# A Nanobody Against the C2 Domain of Copine-1

The surface that this nanobody covered on the C2 domain of rat Copine-1 comprised a β-strand with backbone groups free for pairing, a hydrophobic patch beside it, and the end of a short helix. All structures and binding effects described here were predicted by computation, and none was measured.

Target sequence: MAHCVTLVQLSVSCDHLIDKDIGSKSDPLCVLLQDVGGAWAELCRTERVRNCSSPAFSKTLQIEYYFETVQKLRFGIYDIDNKTPELGDDDFLGGAECSLGQIVSSQTLTLPL

Starting nanobody: EVQLVESGGGVVQPGGSLRLSCAASGFPDNNYTMYWYRQAAGIERELIASITSTGSITYVDSVKGRFTISRDNSENTMYLQMNSLRAEDTGLYYCTADAPVRLNPNIRLKVMYWGQGTLVTVSS

Structure prediction before any mutation:
Amino acid sequence: MAHCVTLVQLSVSCDHLIDKDIGSKSDPLCVLLQDVGGAWAELCRTERVRNCSSPAFSKTLQIEYYFETVQKLRFGIYDIDNKTPELGDDDFLGGAECSLGQIVSSQTLTLPL
Amino acid sequence: EVQLVESGGGVVQPGGSLRLSCAASGFPDNNYTMYWYRQAAGIERELIASITSTGSITYVDSVKGRFTISRDNSENTMYLQMNSLRAEDTGLYYCTADAPVRLNPNIRLKVMYWGQGTLVTVSS
């Protein structure tokens, strides 16, 4: 709390997520993780949007921005089958890694996956 | 880095006036919408006014006619002139701004930035 802190809210939308089955769409949700000491720790996740390849998640993700630190983030989109909260590689639909600084300083990013 | 810094809050009597300022820095250009929100104790944050980069303005009914939002793009500063203040206007006033960010072809964000707030107290 000794530093100037900006609260950042993120609303997530996806376009053209892959479908795992012909004729049905994934049930995606978005997980936000932060790199803490070399390990990815989950900060929060959205709700699951059923049967949708281009979701617009209604739950926002919140994070405090500290301009003097590098806050490494991972956004992961997963097709969750509702049995457990565990993230499996087979459920992964897509993602992005970036720093919070990149997000807050840019209107458009082009990031390698 | 993006920062939003509010100022101008204070204690004022009913019927009085205050002018809030919000200095924005770190945006790459002026193509973002700015907002004033307020939060009274025990109540969810309430949007009260907005202004786009081109000057389009909205107000919630409870402040219309009493509050005036304005924006100086050359100074990256938004203002809220508050007149005819009432006790129910007491609260923490937040400057906010939003902008779209596309992470990759599949993932888009709408990023809303929040200041820390400036306290307005209307009491006799």
């Amino acid at each position: 709390m000794a530093h100037c802190v900006t609260l950042v809210q993120l609303s997530v939308s996806c376009d053209h997520l892959i479908d795992k089955d012909i004729g049905s769409k994934s049930d995606p949700l978005c997980v936000l993780l932060q790199d803490v000491g070399g390990a990815w720790a989950e900060l929060c996740r959205t709700e699951r949007v059923r049967n949708c390849s281009s979701p617009a998640f209604s739950k926002t993700l919140q994070i405090e921005y500290y301009f003097e630190t590098v806050q490494k983030l991972r956004f992961g989109i997963y097709d969750i089958d509702n049995k457990t909260p565990e993230l499996g590689d087979d459920d992964f639909l897509g993602g992005a890694e970036c720093s919070l600084g990149q997000i807050v300083s840019s209107q458009t990013l082009t990031l390698p996956l | 880095e993006v920062q939003l810094v509010e100022s101008g809050g204070g204690v004022v009597q009913p019927g009085g006036s205050l002018r809030l300022s919000c200095a924005a820095s770190g945006f790459p250009d002026n193509n973002y919408t700015m907002y004033w929100y307020r939060q009274a104790a025990g109540i969810e944050r309430e949007l009260i006014a907005s202004i786009t980069s081109t000057g389009s303005i909205t107000y919630v009914d409870s402040v219309k006619g009493r509050f005036t939002i304005s924006r100086d793009n050359s100074e990256n500063t938004m203002y809220l002139q508050m007149n005819s203040l009432r006790a129910e206007d007491t609260g923490l006033y937040y400057c906010t701004a939003d902008a779209p960010v596309r992470l990759n072809p599949n993932i888009r964000l709408k990023v809303m930035y929040w200041g820390q707030g400036t306290l307005v107290t209307v009491s006799s």

Residues are numbered sequentially along each chain, without an antibody numbering scheme. In the starting model, binder residues 108 to 112 of the third complementarity-determining region (CDR3) paired with the target strand from Gln9 to Ser13, while the binder's Arg102 and Arg108 formed salt bridges with target Asp15. Each mutant was made from, and compared with, the best design so far, called the reference.

## The middle and base of CDR3

The first mutant carried histidine in place of the binder's Asn106, which hydrogen-bonded to the backbone of target Asp15 through both its main chain and its side chain. Predicted binding was essentially unchanged, and the starting design remained the reference. Histidine kept both interactions, probably because its ring offers a hydrogen-bonding nitrogen at about the same reach as asparagine's.

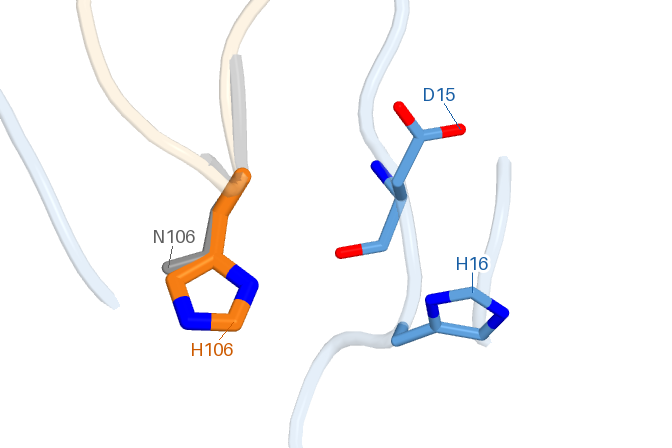
Histidine in place of Asn106 near target Asp15 and His16, with the old side chain gray, the new one orange and target residues blue. Throughout, dashed lines are the polar contacts of just the one model drawn; the text counts only contacts that most of the models share.

Next came arginine in place of the binder's Ala99, which had no lasting contact with the target. This mutant ranked better and became the reference. Arg99 hydrogen-bonded to the backbone of target Ile103, Val104 and Ser106. Carbonyls exposed at a helix end suit a positively charged donor, and this gain apparently outweighed the loss of packing by binder Val101 on target Gln107 and binder Asn104 on target Leu113.

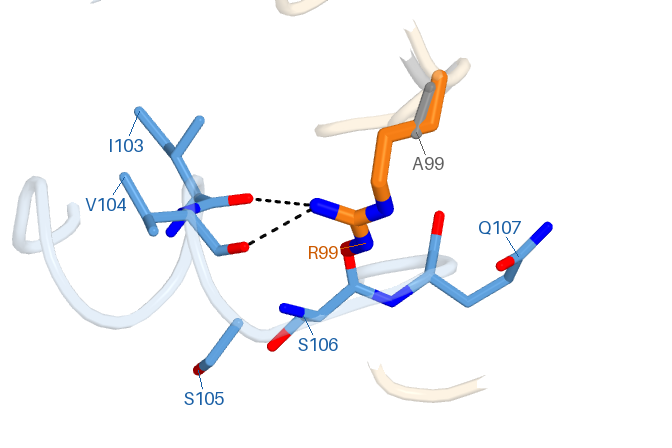
Arginine in place of Ala99, with target residues Ile103 to Gln107.

Methionine was tried in place of the binder's Leu103, which lay against target Phe75, Ala96 and Leu111 and shared a backbone hydrogen bond with the last. Predicted binding was far weaker. No reliable binding arrangement emerged, suggesting that the patch needed leucine's branched shape as well as its hydrophobicity.

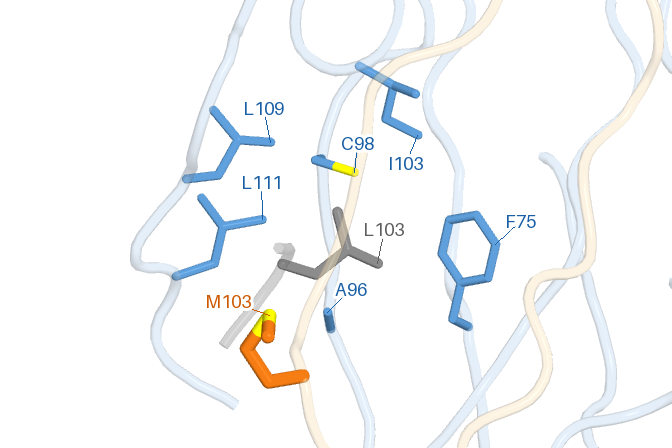
Methionine in place of Leu103, overlaid on the reference pose near target Phe75, Ala96 and Leu111.

Another mutant had serine in place of the binder's Asp98, a residue with no persistent target partner. The mutation was expected to enhance affinity and was carried forward. Serine made no steady contact either, so the contacts did not explain the gain. Removing a charge at the base of CDR3 may have helped the loop adopt its bound shape.

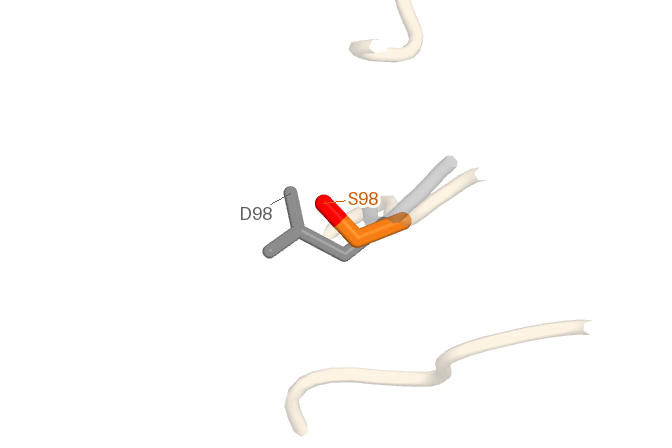
Serine in place of Asp98, with no target residue close enough to draw.

## The middle of CDR3 and the CDR2 loop

Asparagine was introduced in place of the binder's Ile107, which rested on target Ile77 and Gly95. The mutant ranked far worse. It could not be placed on the target with confidence, plausibly because a polar amide is costly to bury against a nonpolar surface.

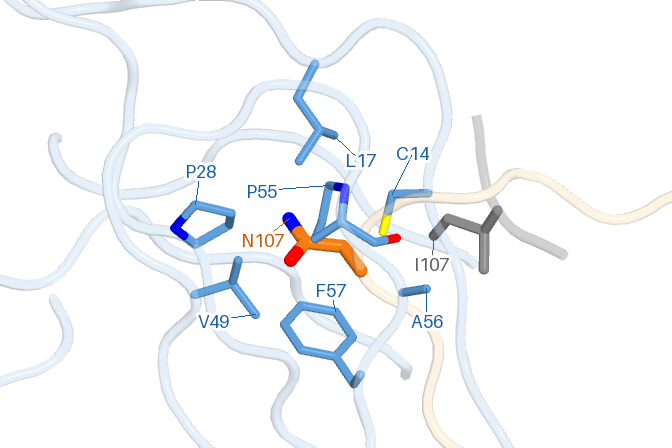
Asparagine in place of Ile107, overlaid on the reference pose, with target residues including Cys14, Leu17 and Phe57.

In CDR2, asparagine was put in place of Ser53, which did not steadily touch the target. The result was expected to be a much weaker binder. Asn53 also found no partner, and binder Trp114 lost its packing against target Leu7. That loss hardly accounted for so large an effect, and the cause remained unclear.

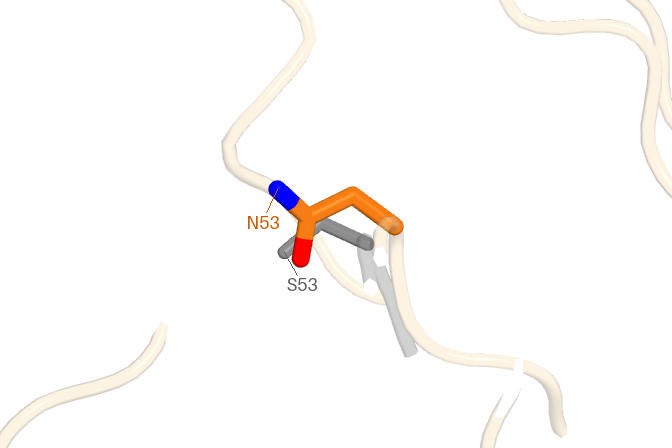
Asparagine in place of Ser53, with the earlier binder overlaid on the new pose and no target residue near enough to draw.

Serine in place of the binder's Ile107 again altered the side chain facing target Ile77 and Gly95. This mutant was far inferior by the score. Its position on the target was uncertain, and the small hydroxyl side chain presumably left the hydrophobic patch poorly covered.

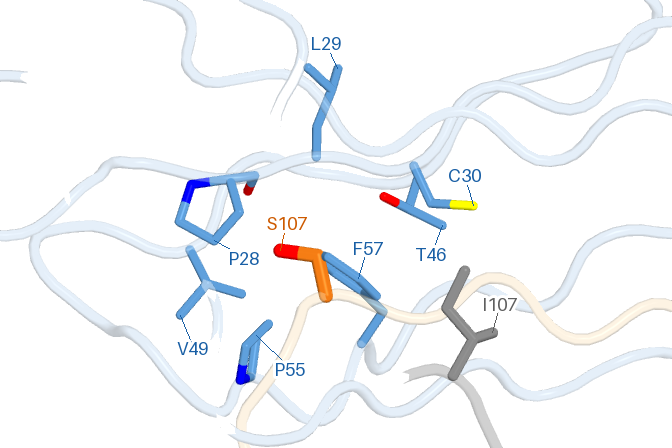
Serine in place of Ile107, overlaid on the reference pose, with target residues including Pro28, Cys30 and Phe57.

Tyrosine was then tested in place of the binder's Asn106, the partner of the target's Asp15 backbone. Predicted binding was much weaker, with no dependable model of the complex. Since histidine had been tolerated, the likely difficulty was tyrosine's greater bulk or its more distant polar group.

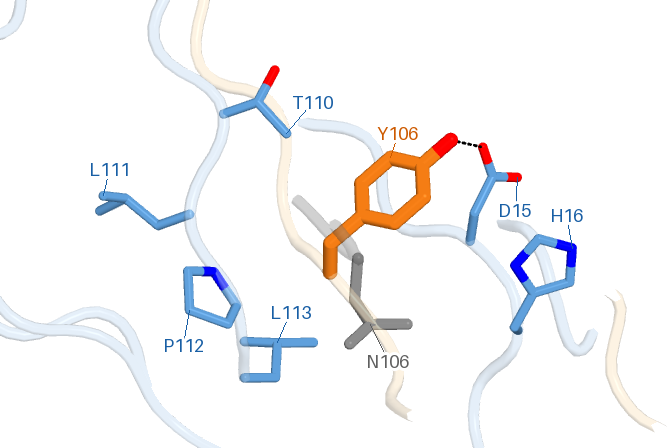
Tyrosine in place of Asn106, with target Asp15, His16 and Thr110 to Leu113.

## The target's helix and Asp15 loop

The next mutant carried isoleucine in place of the binder's Val101, which only grazed target Ile103, Ser106 and Leu109. It ranked worse. Both Ile101 and binder Val111 now packed against target Ile103, so the contacts offered no obvious reason, although fitting the extra carbon may have strained the loop.

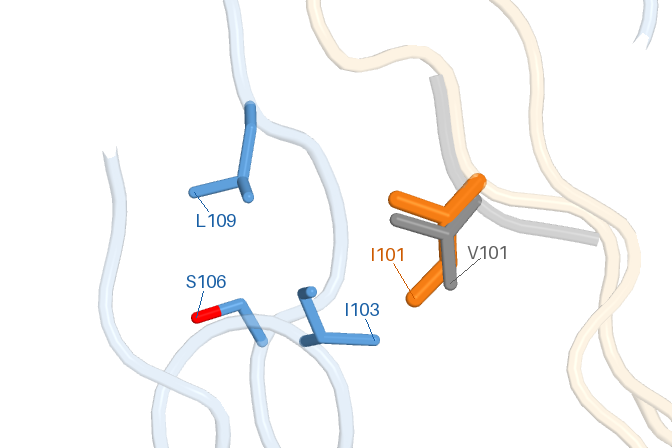
Isoleucine in place of Val101, with target Ile103, Ser106 and Leu109.

A double mutant combined leucine in place of the binder's Asn106 with tyrosine in place of its Met112. The original residues hydrogen-bonded to the backbones of target Asp15 and Gln9, respectively. Together the mutations were expected to reduce affinity sharply. No convincing complex was obtained, and this mutant alone could not show which change was responsible.

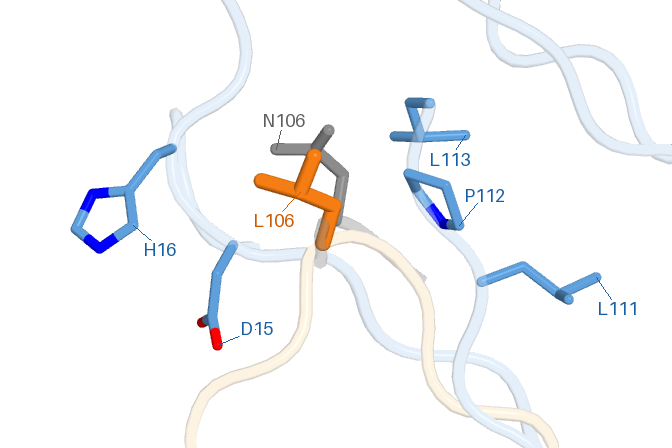
Leucine in place of Asn106 in the double mutant, with target Asp15, His16 and Leu111 to Leu113.

Tyrosine was put in place of the binder's Arg99, which in this reference bonded to the backbone of target Ile103 and Val104. Predicted binding was weaker. Tyr99 leaned on target Ser106 without those hydrogen bonds, and binder Glu1, Val2 and Pro28 lost their packing against target Phe67, Val104 and Ser105, respectively. New packing between binder Met112 and target Gln9 seemingly did not make up for the looser hold around the helix.

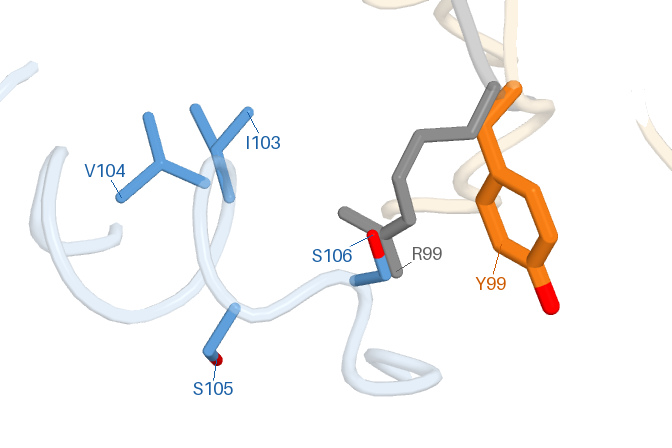
Tyrosine in place of Arg99, with target residues Ile103 to Ser106.

Glutamine in place of the binder's Asn106 lengthened by one carbon the amide side chain that met the backbone of target Asp15. The mutant ranked far worse and had no well-defined placement. Because the functional group was the same, its distance from the main chain probably mattered.

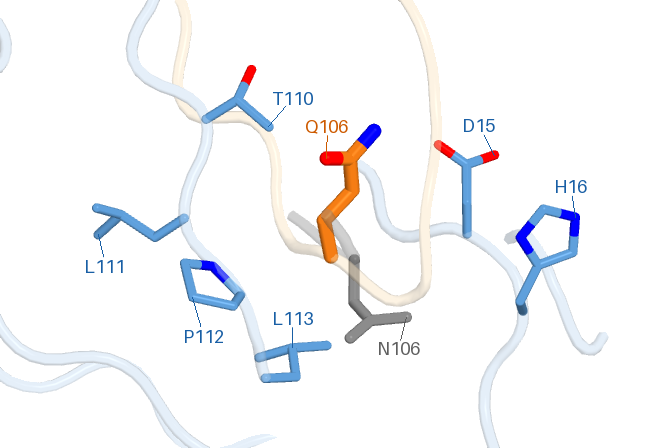
Glutamine in place of Asn106, with target Asp15, His16 and Thr110 to Leu113.

Leucine in place of the binder's Asn106 was next examined alone, at the same contact with target Asp15. This mutant was expected to be a far weaker binder, and its complex could not be modelled confidently. Leucine resembles asparagine in shape but has no side-chain hydrogen-bond donor, a likely cause. The mutation was sufficient to account for the earlier double mutant, leaving the effect of binder Tyr112 unknown.

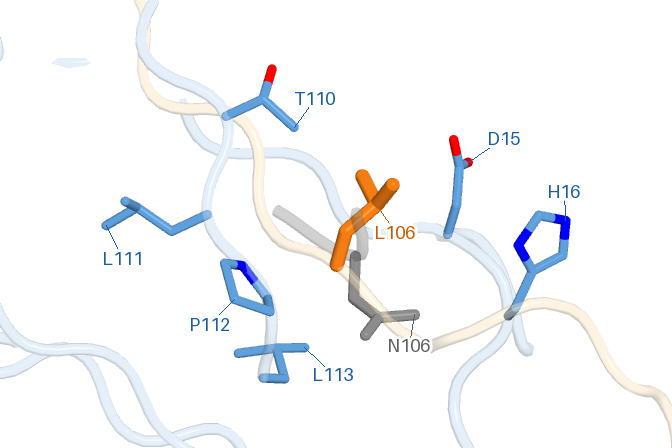
Leucine in place of Asn106, with target Asp15, His16 and Thr110 to Leu113.

Two binder arginines were changed together, with lysine in place of Arg99 and glutamine in place of Arg108. The former bonded to the backbone of target Ile103 and Val104, while the latter paired with and lay against target Ser13 and formed a salt bridge with Asp15. The mutant was inferior by the score. Lys99 bonded to the backbone of target Val104 and Ser106, whereas Gln108 kept only the main-chain pairing. The lost salt bridge may have contributed, but neither mutation was tested alone.

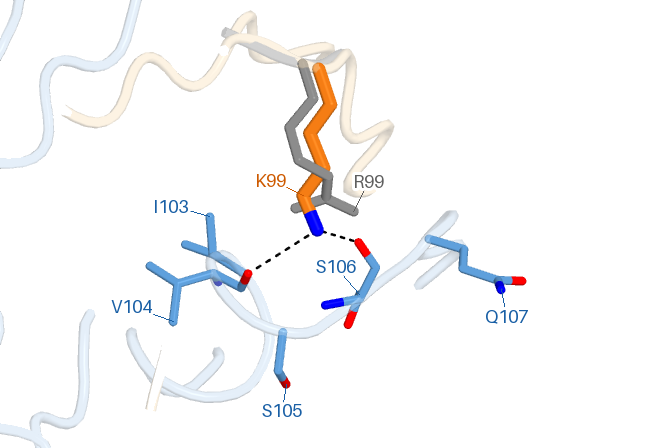
Lysine in place of Arg99, with target residues Ile103 to Gln107.

## The hydrophobic patch and the helix beside it

Phenylalanine in place of the binder's Ile107 brought an aromatic ring to the contact with target Ile77 and Gly95. The mutation was expected to reduce affinity, though less than the polar replacements had. Phe107 kept both partners and also reached target Val12 and Phe75, but binder Arg102 lost its salt bridge to target Asp15. The ring probably suited the patch chemically while its bulk disturbed the loop.

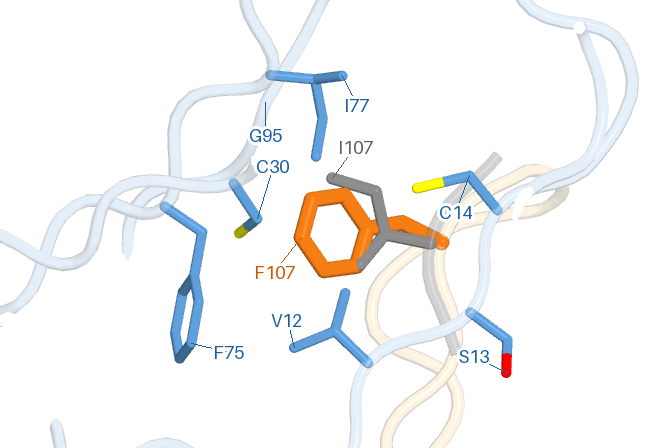
Phenylalanine in place of Ile107, with target residues including Val12, Phe75, Ile77 and Gly95.

Arginine in place of the binder's Leu103, which touched target Phe75 and Ala96, was paired with leucine in place of its Ile107, which touched target Ile77 and Gly95. Predicted binding was far weaker, and no trustworthy arrangement was found. A charge in the hydrophobic patch was a plausible cause, although altered branching at position 107 could also have mattered.

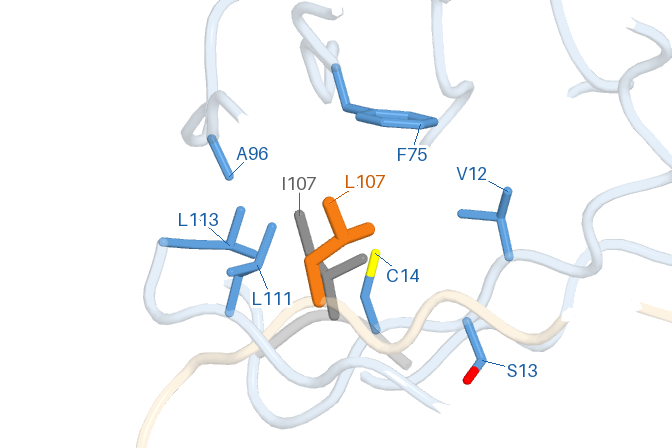
Leucine in place of Ile107, with target residues including Val12, Phe75 and Ala96.

Another pair set tyrosine in place of the binder's Arg99 and asparagine in place of its Pro100. The arginine bonded to the backbone of target Ile103 and Val104, and the proline had no regular contact. This mutant was superior by the score and became the reference. Tyr99 packed against target Val104 and hydrogen-bonded to its backbone, while Asn100 merely brushed target Gln107. Binder Val2 gained packing on target Ser105, and binder Tyr113 traded its hydrogen bond to target Val104 for packing on Val8 and Tyr65. Since Tyr99 alone had ranked worse, replacing proline made the difference in this setting, perhaps by freeing the backbone to reposition the ring.

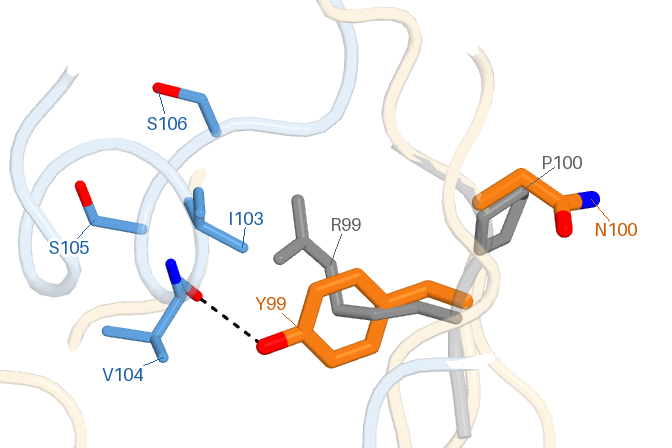
Tyrosine in place of Arg99 and asparagine in place of Pro100, with target residues Ile103 to Ser106.

Isoleucine in place of Asp29 in CDR1 was combined with aspartate in place of Leu103 in CDR3. Asp29 lightly touched target Gln107, whereas Leu103 sat against target Phe75, Ala96 and Leu111. The mutant ranked far worse and yielded no credible complex. The cost of burying a carboxylate would fit the other results at position 103, but the two mutations were not separated.

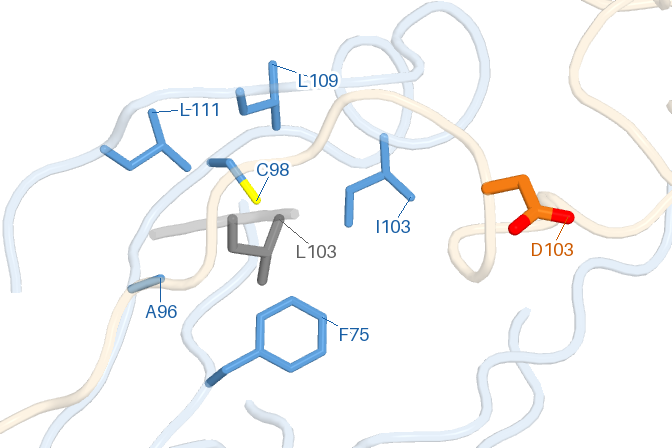
Aspartate in place of Leu103, overlaid on the reference pose near target Phe75, Ala96 and Leu111.

## The whole interface

The best design carried serine in place of Asp98, tyrosine in place of Ala99 and asparagine in place of Pro100. It ranked far better than the starting nanobody, and its interface was predicted with confidence.

Final sequence: EVQLVESGGGVVQPGGSLRLSCAASGFPDNNYTMYWYRQAAGIERELIASITSTGSITYVDSVKGRFTISRDNSENTMYLQMNSLRAEDTGLYYCTASYNVRLNPNIRLKVMYWGQGTLVTVSS

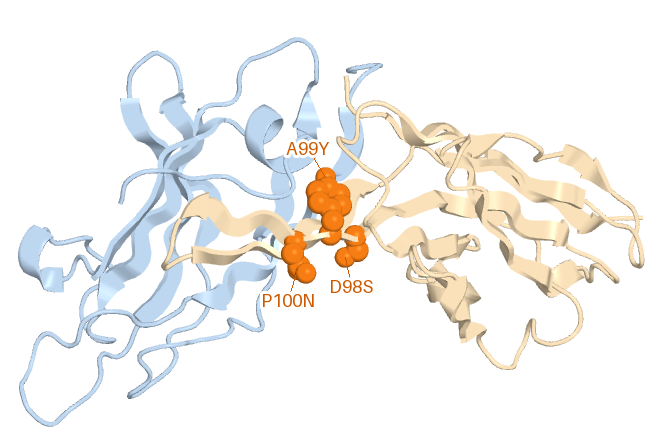
The final complex, with the target pale blue, the binder pale orange and side chains that differ from the start as orange spheres.

The predictions favored a binder whose residues 108 to 114 paired with the target strand from Leu7 to Ser13, with binder Arg102 and Arg108 meeting target Asp15. The hydrophobic patch was best served by the binder's branched, nonpolar Leu103 and Ile107, alongside its unvaried Leu109. Binder position 106 called for a short-reach hydrogen-bond donor, either asparagine or histidine. At the target helix, the preference was for a side chain at binder position 99 that bonded to the backbone: arginine or, better, tyrosine accompanied by Asn100. Serine was preferred to aspartate at position 98.

The predictions argued against methionine and probably charged residues at binder position 103, polar residues or phenylalanine at 107, and tyrosine, glutamine or leucine at 106. They also disfavored isoleucine at 101, Tyr99 with Pro100 retained, and asparagine at 53, even though that position made no steady contact with the target.